User: What surface of the target does this nanobody cover?

Model: The target is a YdhG-like domain-containing protein from Burkholderiales, and the binder covers a largely hydrophobic patch of strands, bordered by loops and a helix. Structures and outcomes alike are computed here, with no experiment behind them.

User: These are the sequences, each numbered straight along its chain.

Target: MVTLDEAIKWGHLVYLSNGPVLLIRAEESRVLFGFWRGQRLREMDPLLKPGGKYEMATKEFREGDEVNAVLSRRLAKEAVRLNKTLGDPTKL

Starting binder: QVQLVETGGGLVQPGGSLRLSCTASGFTFKILLATWYRQAPGKQRELVAVIILILGKENYTDSVRGRFTISRDNTKNMVYLQMNSLKPEDTAVYYCNVNPQGSWGQGTQVTVSS

The predicted pose of the binder on its target:
């Protein structure tokens, strides 16, 4: 089972494991779900949109959207594995 | 703007149980992340429990593990904290936060004493 260190910061959650892994941020009409190495996860989830710094990619959930918890856990596990293998995504 | 109302606190003897509720209003989508914090007089607010529904994970601070259970009603914008085997050290004002929006409710007082 993947181990995630939890950090909560100013209205959103940041998970840490050998550097930042993912964030969950609630906005007025959507929830953002993003990964610091999300560009590498796009084969698993093409809805992740590249953008921002580093290799970030995010997707959004709005009212009525389905949440695929199985896919979400698989993305998180792979992101943790990538940090372990490649190091902190915010450092070269 | 999300508004949070915590309820269910009260005075209880050591070993007793309480169930706290958190009602979110002004919220237009499902609860995907929820937390409970507590603050005793003269202490910093501390994390008690978290549920991360998008990942199917929950976690607790060590002092409450095995005694407290965080949960959510999937059909309502409500979050719960079931507190069992209460101790005087659990005395505090309890606050929830739902899909963290940077705002807090007034909290609900829990007092555990003989």
């Amino acid at each position: 089972m993947v181990t995630l260190d939890e950090a909560i910061k100013w209205g959103h959650l940041v998970y840490l494991s050998n550097g930042p892994v993912l964030l969950i941020r609630a906005e007025e009409s959507r929830v953002l779900f993003g990964f610091w190495r999300g560009q590498r996860l796009r084969e698993m989830d093409p809805l992740l949109k590249p953008g921002g710094k580093y290799e970030m990619a995010t997707k959004e959930f709005r009212e009525g959207d389905e949440v695929n918890a199985v896919l979400s856990r698989r993305l998180a596990k792979e992101a943790v594995r990538l940090n372990k293998t490649l190091g902190d995504p915010t450092k070269l | 703007q999300v508004q949070l109302v915590e309820t269910g606190g009260g005075l209880v003897q050591p070993g007793g149980s309480l169930r706290l509720s958190c009602t979110a209003s002004g919220f237009t989508f499902k609860i995907l992340l929820a937390t409970w914090y507590r603050q005793a007089p003269g202490k910093q607010r501390e994390l008690v429990a978290v549920i991360i529904l998008i990942l199917g994970k929950e976690n607790y601070t060590d002092s409450v593990r095995g005694r407290f259970t965080i949960s959510r009603d999937n059909t309502k914008n409500m979050v719960y904290l079931q507190m069992n085997s209460l101790k005087p050290e659990d005395t505090a004002v309890y606050y929830c936060n739902v899909n963290p929006q940077g705002s807090w409710g007034q909290g609900t007082q829990v007092t555990v004493s003989s």

The first design puts proline in place of binder Lys30, which has no stable contact, and isoleucine in place of Leu55, which touches target Tyr15, Phe33 and Ser72. Is predicted binding weaker or stronger?

Model: Stronger, and this becomes the working design. In CDR1, Pro30 rests against target Phe61 and Val67, while in CDR2, Ile55 meets target Leu22 and Ala76. The added nonpolar contact probably helps, though neither replacement can take sole credit.

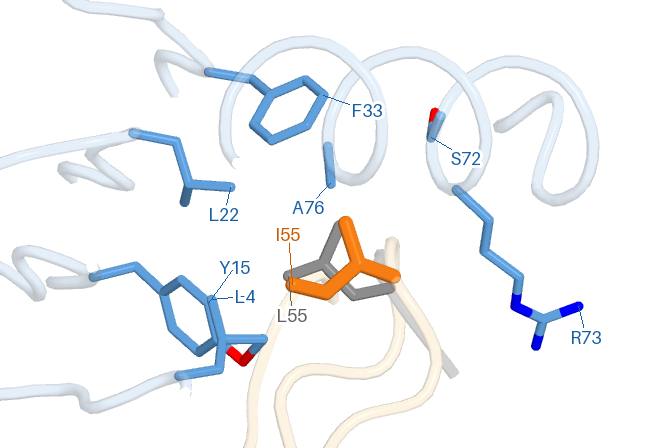
Isoleucine in place of Leu55 near target Leu22, Phe33 and Ala76, with the old side chain gray, the new one orange and target residues blue. Here and below, any dashes link polar atoms that lie close in one sampled model; the text goes by what most predictions agree on, which may be fewer bonds.

User: Binder Leu32 touches target Ile24, Val31 and Phe61; Leu33 touches target Leu13 and Ile24; Ile54 touches target Phe33, Phe61, Val67 and Ser72. Do valine, tyrosine and asparagine in their respective places compromise binding?

Model: Yes, severely in the prediction, which finds no reliable pose. Shortening one hydrophobic side chain and making another polar may undermine the central packing, but the three effects cannot be separated.

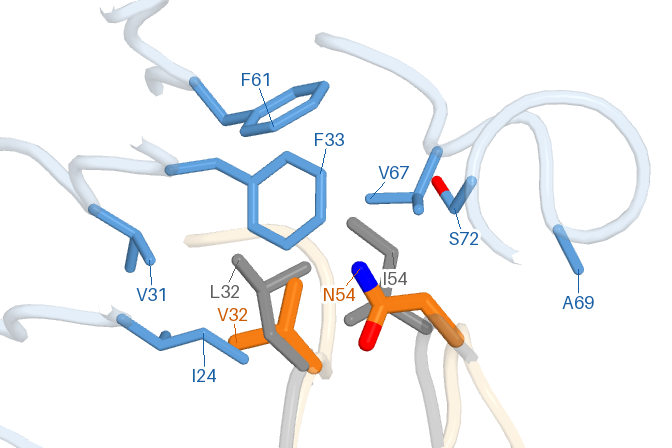
Asparagine in place of Ile54 and valine in place of Leu32, with target Ile24, Phe33 and Phe61.

User: Which way does affinity move with lysine in place of Ile52, which contacts target Glu6, Leu13 and Tyr15, and leucine in place of Gln101, which grazes target Ala26?

Model: Predicted affinity falls steeply, and the binder cannot be placed with confidence. Burying a charge against target Leu13 and Tyr15 could be costly even with Glu6 nearby, although Leu101 may contribute.

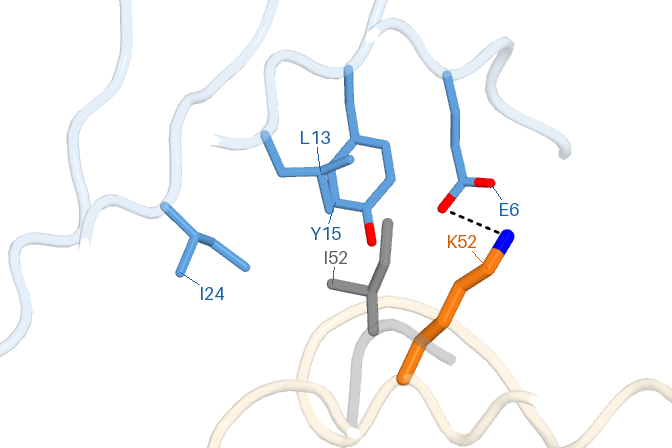
Lysine in place of Ile52, with target Glu6, Leu13 and Tyr15.

User: Take methionine in place of Leu32 and tyrosine in place of Leu33, both now against target Ile24, plus threonine in place of Val50, which skims target Glu6 and Leu13. Is affinity gained or lost?

Model: It is predicted to be lost. Met32 keeps the leucine's partners and adds target Val67, Tyr33 touches target Leu13 but not Ile24, and Thr50 meets target Leu4. Binder Leu47 and Asn99 also lose packing, so the bulky tyrosine may be nudging the binder out of place, though it is not tested alone.

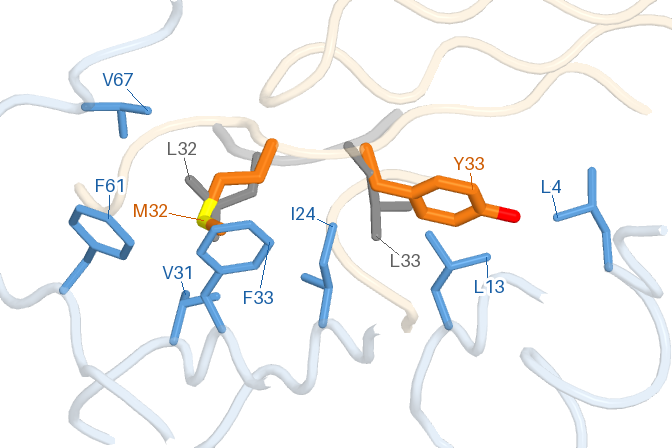
Methionine in place of Leu32 and tyrosine in place of Leu33, with target Leu13, Ile24 and Phe61.

User: Binder Lys57 only brushes target Leu4 and Tyr15. Is the binder weaker or stronger with tyrosine there?

Model: Neither, as predicted binding is about the same, so the working design keeps lysine. The ring lies against target Met1 and Tyr15, which apparently adds little.

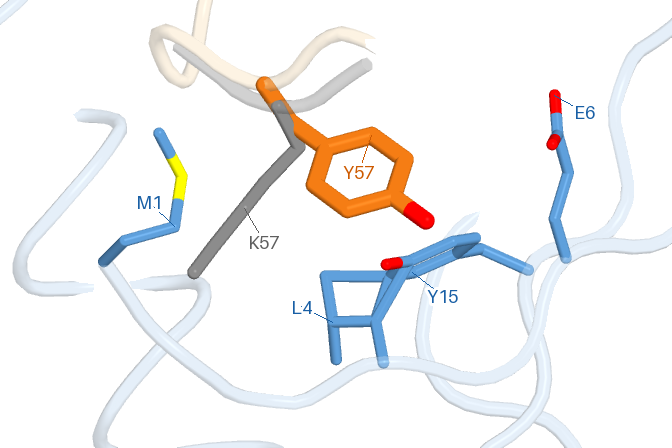
Tyrosine in place of Lys57, with target Met1, Leu4 and Tyr15.

User: Consider valine in place of Thr28, which touches target Glu63, alanine in place of Leu32, which touches target Ile24, Val31 and Phe61, and valine in place of Leu53, which has no lasting contact. Does that compromise binding?

Model: Yes, the predicted loss is large, with no dependable pose. Alanine probably leaves a hollow where leucine sits. Both designs that shorten Leu32 lose their pose, though each carries other replacements.

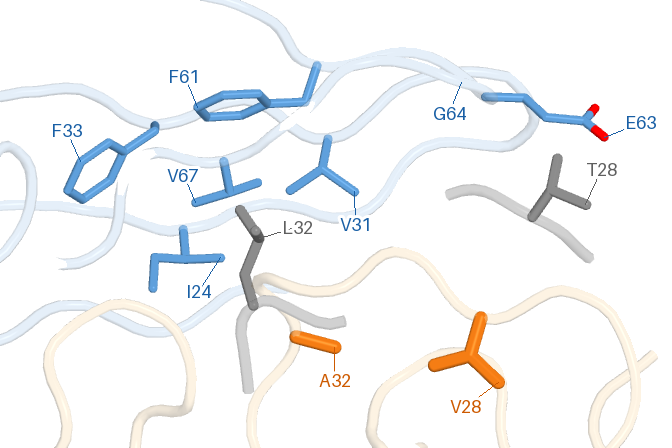
Alanine in place of Leu32 and valine in place of Thr28, with target Val31, Phe61 and Glu63.

User: Where does affinity go with valine in place of Ile54, which sits on target Phe33, Phe61, Val67 and Ser72, and tryptophan in place of Ile55, on target Leu22 and Ala76?

Model: Downward, by prediction. Val54 retains only target Phe33, while Trp55 spreads over target Val2, Tyr15, Ala76, Lys77 and Val80. The large ring seemingly fails to make up for thinner packing next door, or is itself a poor fit.

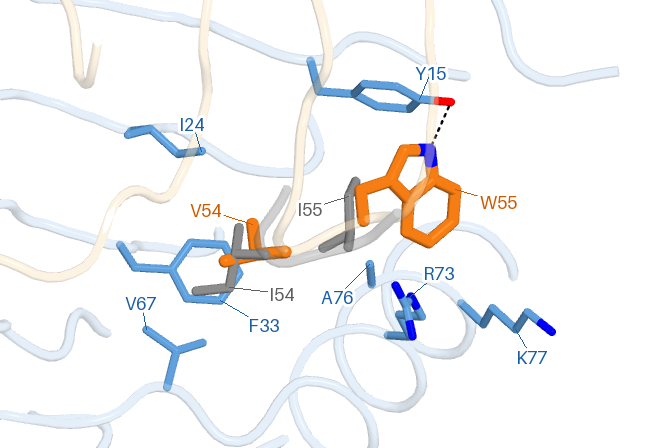
Tryptophan in place of Ile55 and valine in place of Ile54, with target Tyr15, Phe33 and Ala76.

User: Now combine tyrosine in place of Lys57, lightly touching target Leu4 and Tyr15, serine in place of Pro100, against target Gly11, and aspartate in place of Gly102, without a steady partner. Does the binder gain or lose affinity?

Model: It gains predicted affinity, and all three enter the working design. Tyr57 now lies on target Leu4 and hydrogen-bonds to its backbone and to target Glu6. In CDR3, Ser100 hydrogen-bonds to the backbone of target Ile24, and Asn99 pairs backbone to backbone with target Ala26. Asp102 finds no regular partner. Since tyrosine alone makes little difference, the CDR3 replacements probably matter, perhaps because removing proline lets the loop settle against the strand.

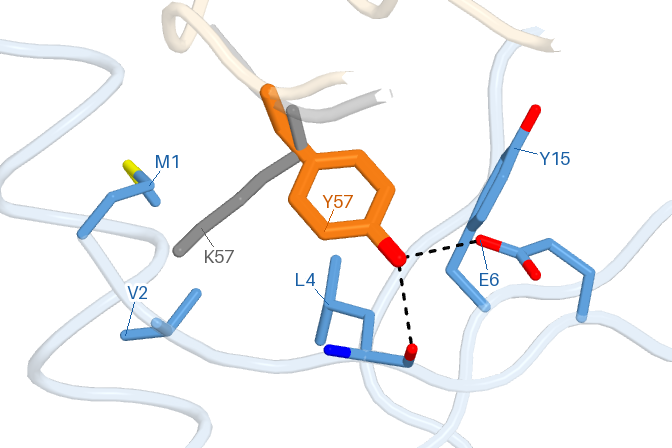
Tyrosine in place of Lys57, with target Val2, Leu4 and Glu6.

User: Is binding weaker or stronger with isoleucine in place of Val50, now on target Glu6 and Tyr15, and threonine in place of Ile55, now on target Ser72, Arg73 and Ala76?

Model: Much weaker, the model predicts. Ile50 shifts to target Leu4 and Leu13, Thr55 hardly reaches the helix, and binder Tyr57 loses its bond to target Glu6. A smaller, more polar residue at 55 may grip the helix poorly, or extra bulk at 50 may displace its neighbors.

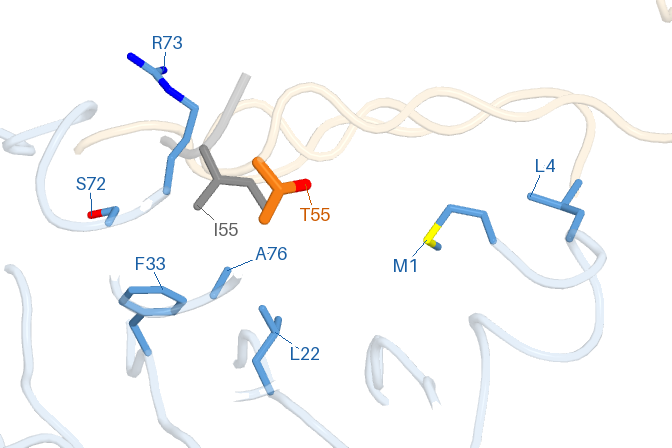
Threonine in place of Ile55, with target Ser72, Arg73 and Ala76.

User: Does valine in place of Ile54, on its own, compromise binding? The isoleucine contacts target Phe33, Phe61, Val67 and Ser72.

Model: Yes, predicted binding declines. Valine keeps target Phe33 and Val67 but misses the other two, and binder Tyr57 and Asn59 lose their hydrogen bonds to target Glu6. Isoleucine's extra carbon appears to fill this pocket and steady CDR2.

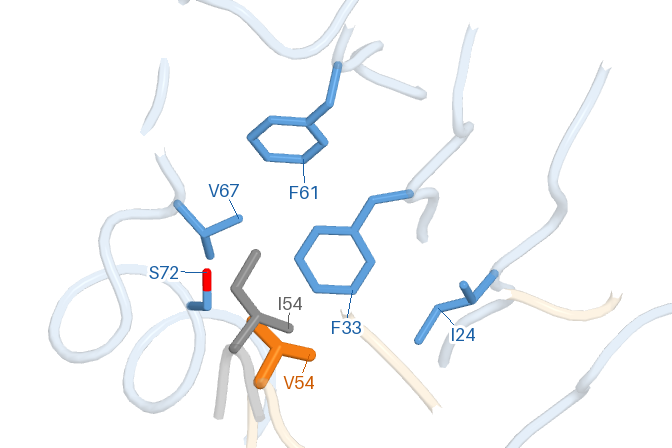
Valine in place of Ile54, with target Phe33, Phe61 and Val67.

User: Binder Ile52 leans on target Tyr15. Which direction does affinity take with valine in its place?

Model: It is expected to drop. Val52 touches target Leu13 instead, and the same two hydrogen bonds to target Glu6 disappear. The longer side chain may hold CDR2 where those bonds can form.

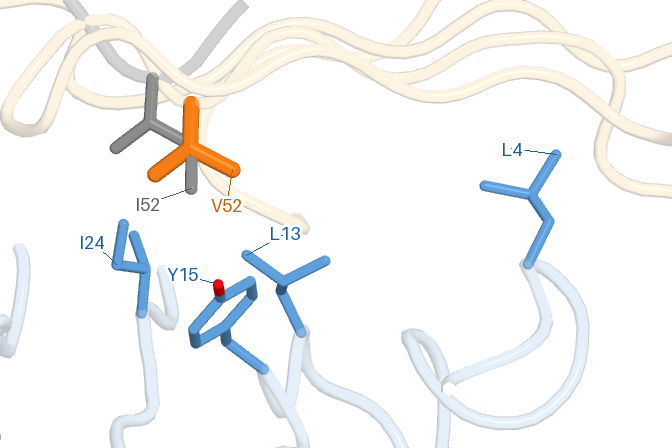
Valine in place of Ile52, with target Leu13 and Tyr15.

User: Binder Tyr57 rests on target Leu4 and hydrogen-bonds to its backbone and to target Glu6. Does serine in its place gain or lose affinity?

Model: It loses affinity in the model. Ser57 makes no consistent contact, and binder Asn59 also lets go of target Glu6. Serine has a hydroxyl but presumably lacks the reach, so tyrosine is useful in this setting despite its earlier neutral showing.

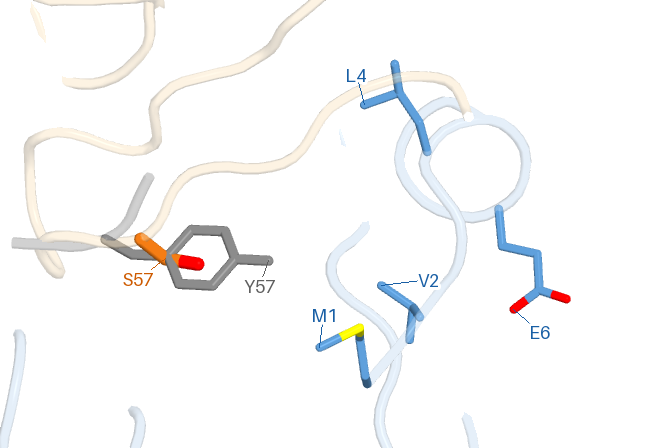
Serine in place of Tyr57, with target Leu4 and Glu6.

User: Take serine in place of Phe27, which grazes target Glu63, valine in place of Ile52, on target Tyr15, and isoleucine in place of Asn99, which touches target Val31 and pairs with the Ala26 backbone. Weaker or stronger?

Model: Far weaker, as modelled. Ser27 has no steady contact, Val52 and Ile99 only skim the target, and the backbone pairing is gone. Binder Pro30 also leaves target Phe61 and Val67. Val52 is unfavorable alone, and the other two may add to the loss by unsettling CDR1 and CDR3.

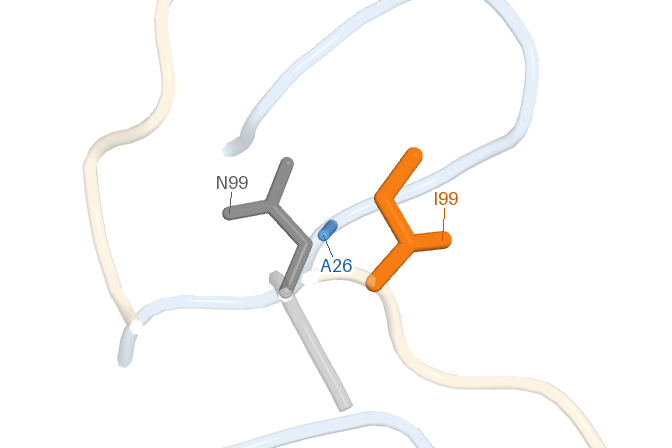
Isoleucine in place of Asn99 near target Ala26, with the old binder laid onto the new pose.

User: Does serine in place of Leu33, which touches target Ile24, compromise binding?

Model: No, it is a predicted improvement, and the working design takes it on. Ser33 still touches target Ile24, so the contacts don't explain the gain. A small side chain may simply ease crowding, which would also fit the poor results of designs with tyrosine here.

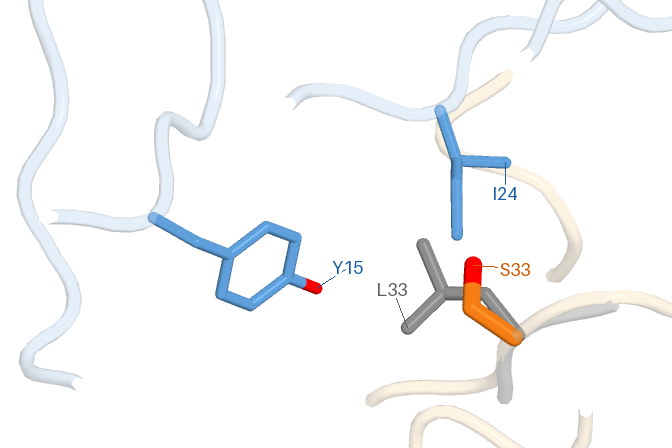
Serine in place of Leu33, with target Tyr15 and Ile24.

User: Binder Phe29 lies against target Ser29, Val31, Arg62 and Glu63. How does affinity move with isoleucine in its place?

Model: The prediction moves downward. Ile29 trades target Arg62 for Arg30, and farther away binder Tyr57 loses its bond to the backbone of target Leu4. The flat ring probably seats better between these target loops.

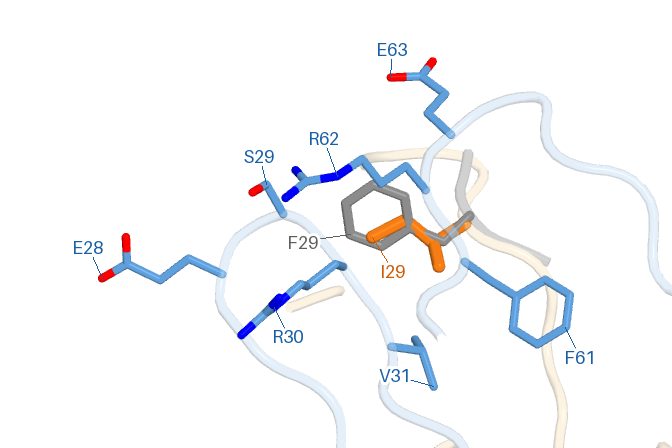
Isoleucine in place of Phe29, with target Ser29, Val31, Arg62 and Glu63.

User: Is affinity gained or lost with valine in place of Asn59, which touches and hydrogen-bonds to target Glu6?

Model: Computed affinity is lost by a wide margin. Val59 merely brushes target Leu4, and binder Tyr57 loses its bond to target Glu6 too. Valine's side chain cannot donate a hydrogen bond, so the carboxylate is likely left short of partners.

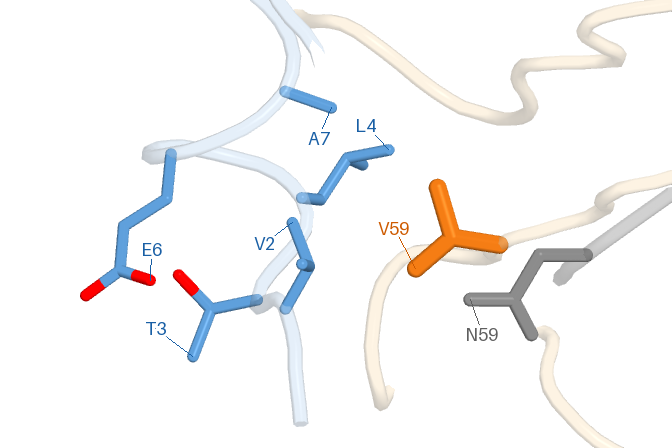
Valine in place of Asn59, with target Leu4 and Glu6.

User: Consider valine in place of Ile54, now on target Phe33, Val67 and Ser72, serine in place of Tyr57, bonded to target Leu4 and Glu6, and aspartate in place of Gln101, which skims target Ala26. Weaker or stronger?

Model: Predicted binding is much weaker. Val54 misses target Ser72, and Ser57 makes neither hydrogen bond. Asp101 settles against target Ala26, and binder Asp102 forms a salt bridge with target Arg25, but these apparently cannot offset two replacements that are each unfavorable alone.

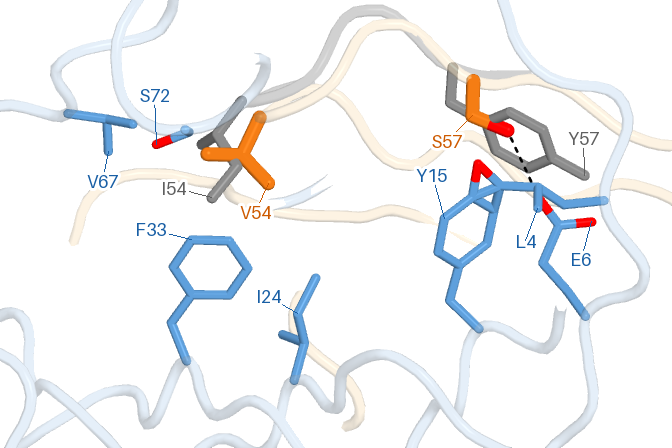
Valine in place of Ile54 and serine in place of Tyr57, with target Leu4, Glu6, Phe33 and Val67.

User: Which design comes out best overall?

Model: The one carrying Pro30, Ser33, Ile55, Tyr57, Ser100 and Asp102. It is predicted to bind far better than the starting nanobody, with a confidently modelled interface.

Final binder: QVQLVETGGGLVQPGGSLRLSCTASGFTFPILSATWYRQAPGKQRELVAVIILIIGYENYTDSVRGRFTISRDNTKNMVYLQMNSLKPEDTAVYYCNVNSQDSWGQGTQVTVSS

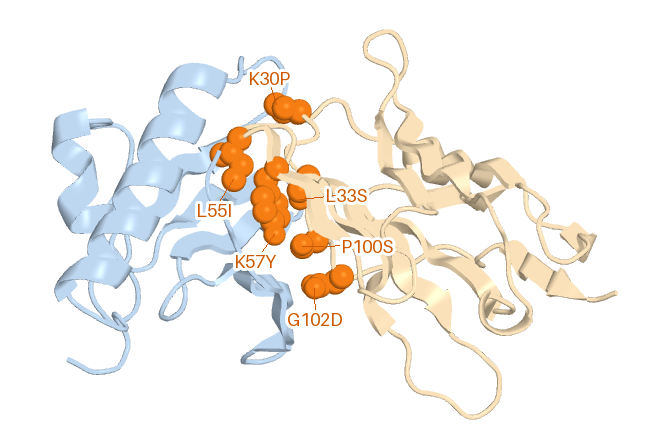
The whole final complex, with the target pale blue, the binder pale orange and side chains that differ from the start as orange spheres.

User: What does this target want from a binder?

Model: The predictions favor well-fitted hydrophobic side chains over the central patch: binder Leu32 on target Ile24, Val31 and Phe61, Ile52 on target Tyr15, and Ile54 on target Phe33 and Val67. Binder Phe29 and Pro30 cover the neighboring loops and Ile55 meets the helix, while position 33 does better with small serine than with leucine.

At the edges they favor hydrogen bonds, from binder Tyr57 and Asn59 to target Glu6, and from Asn99 and Ser100 to the target backbone at Ala26 and Ile24.

Single replacements argue against shortening binder residues 52, 54 or 57, swapping the ring at 29 for isoleucine, or putting valine at 59. Combined replacements suggest, less firmly, avoiding a small residue at 32, a bulky one at 33, a charge at 52 and a polar side chain at 54 or 55.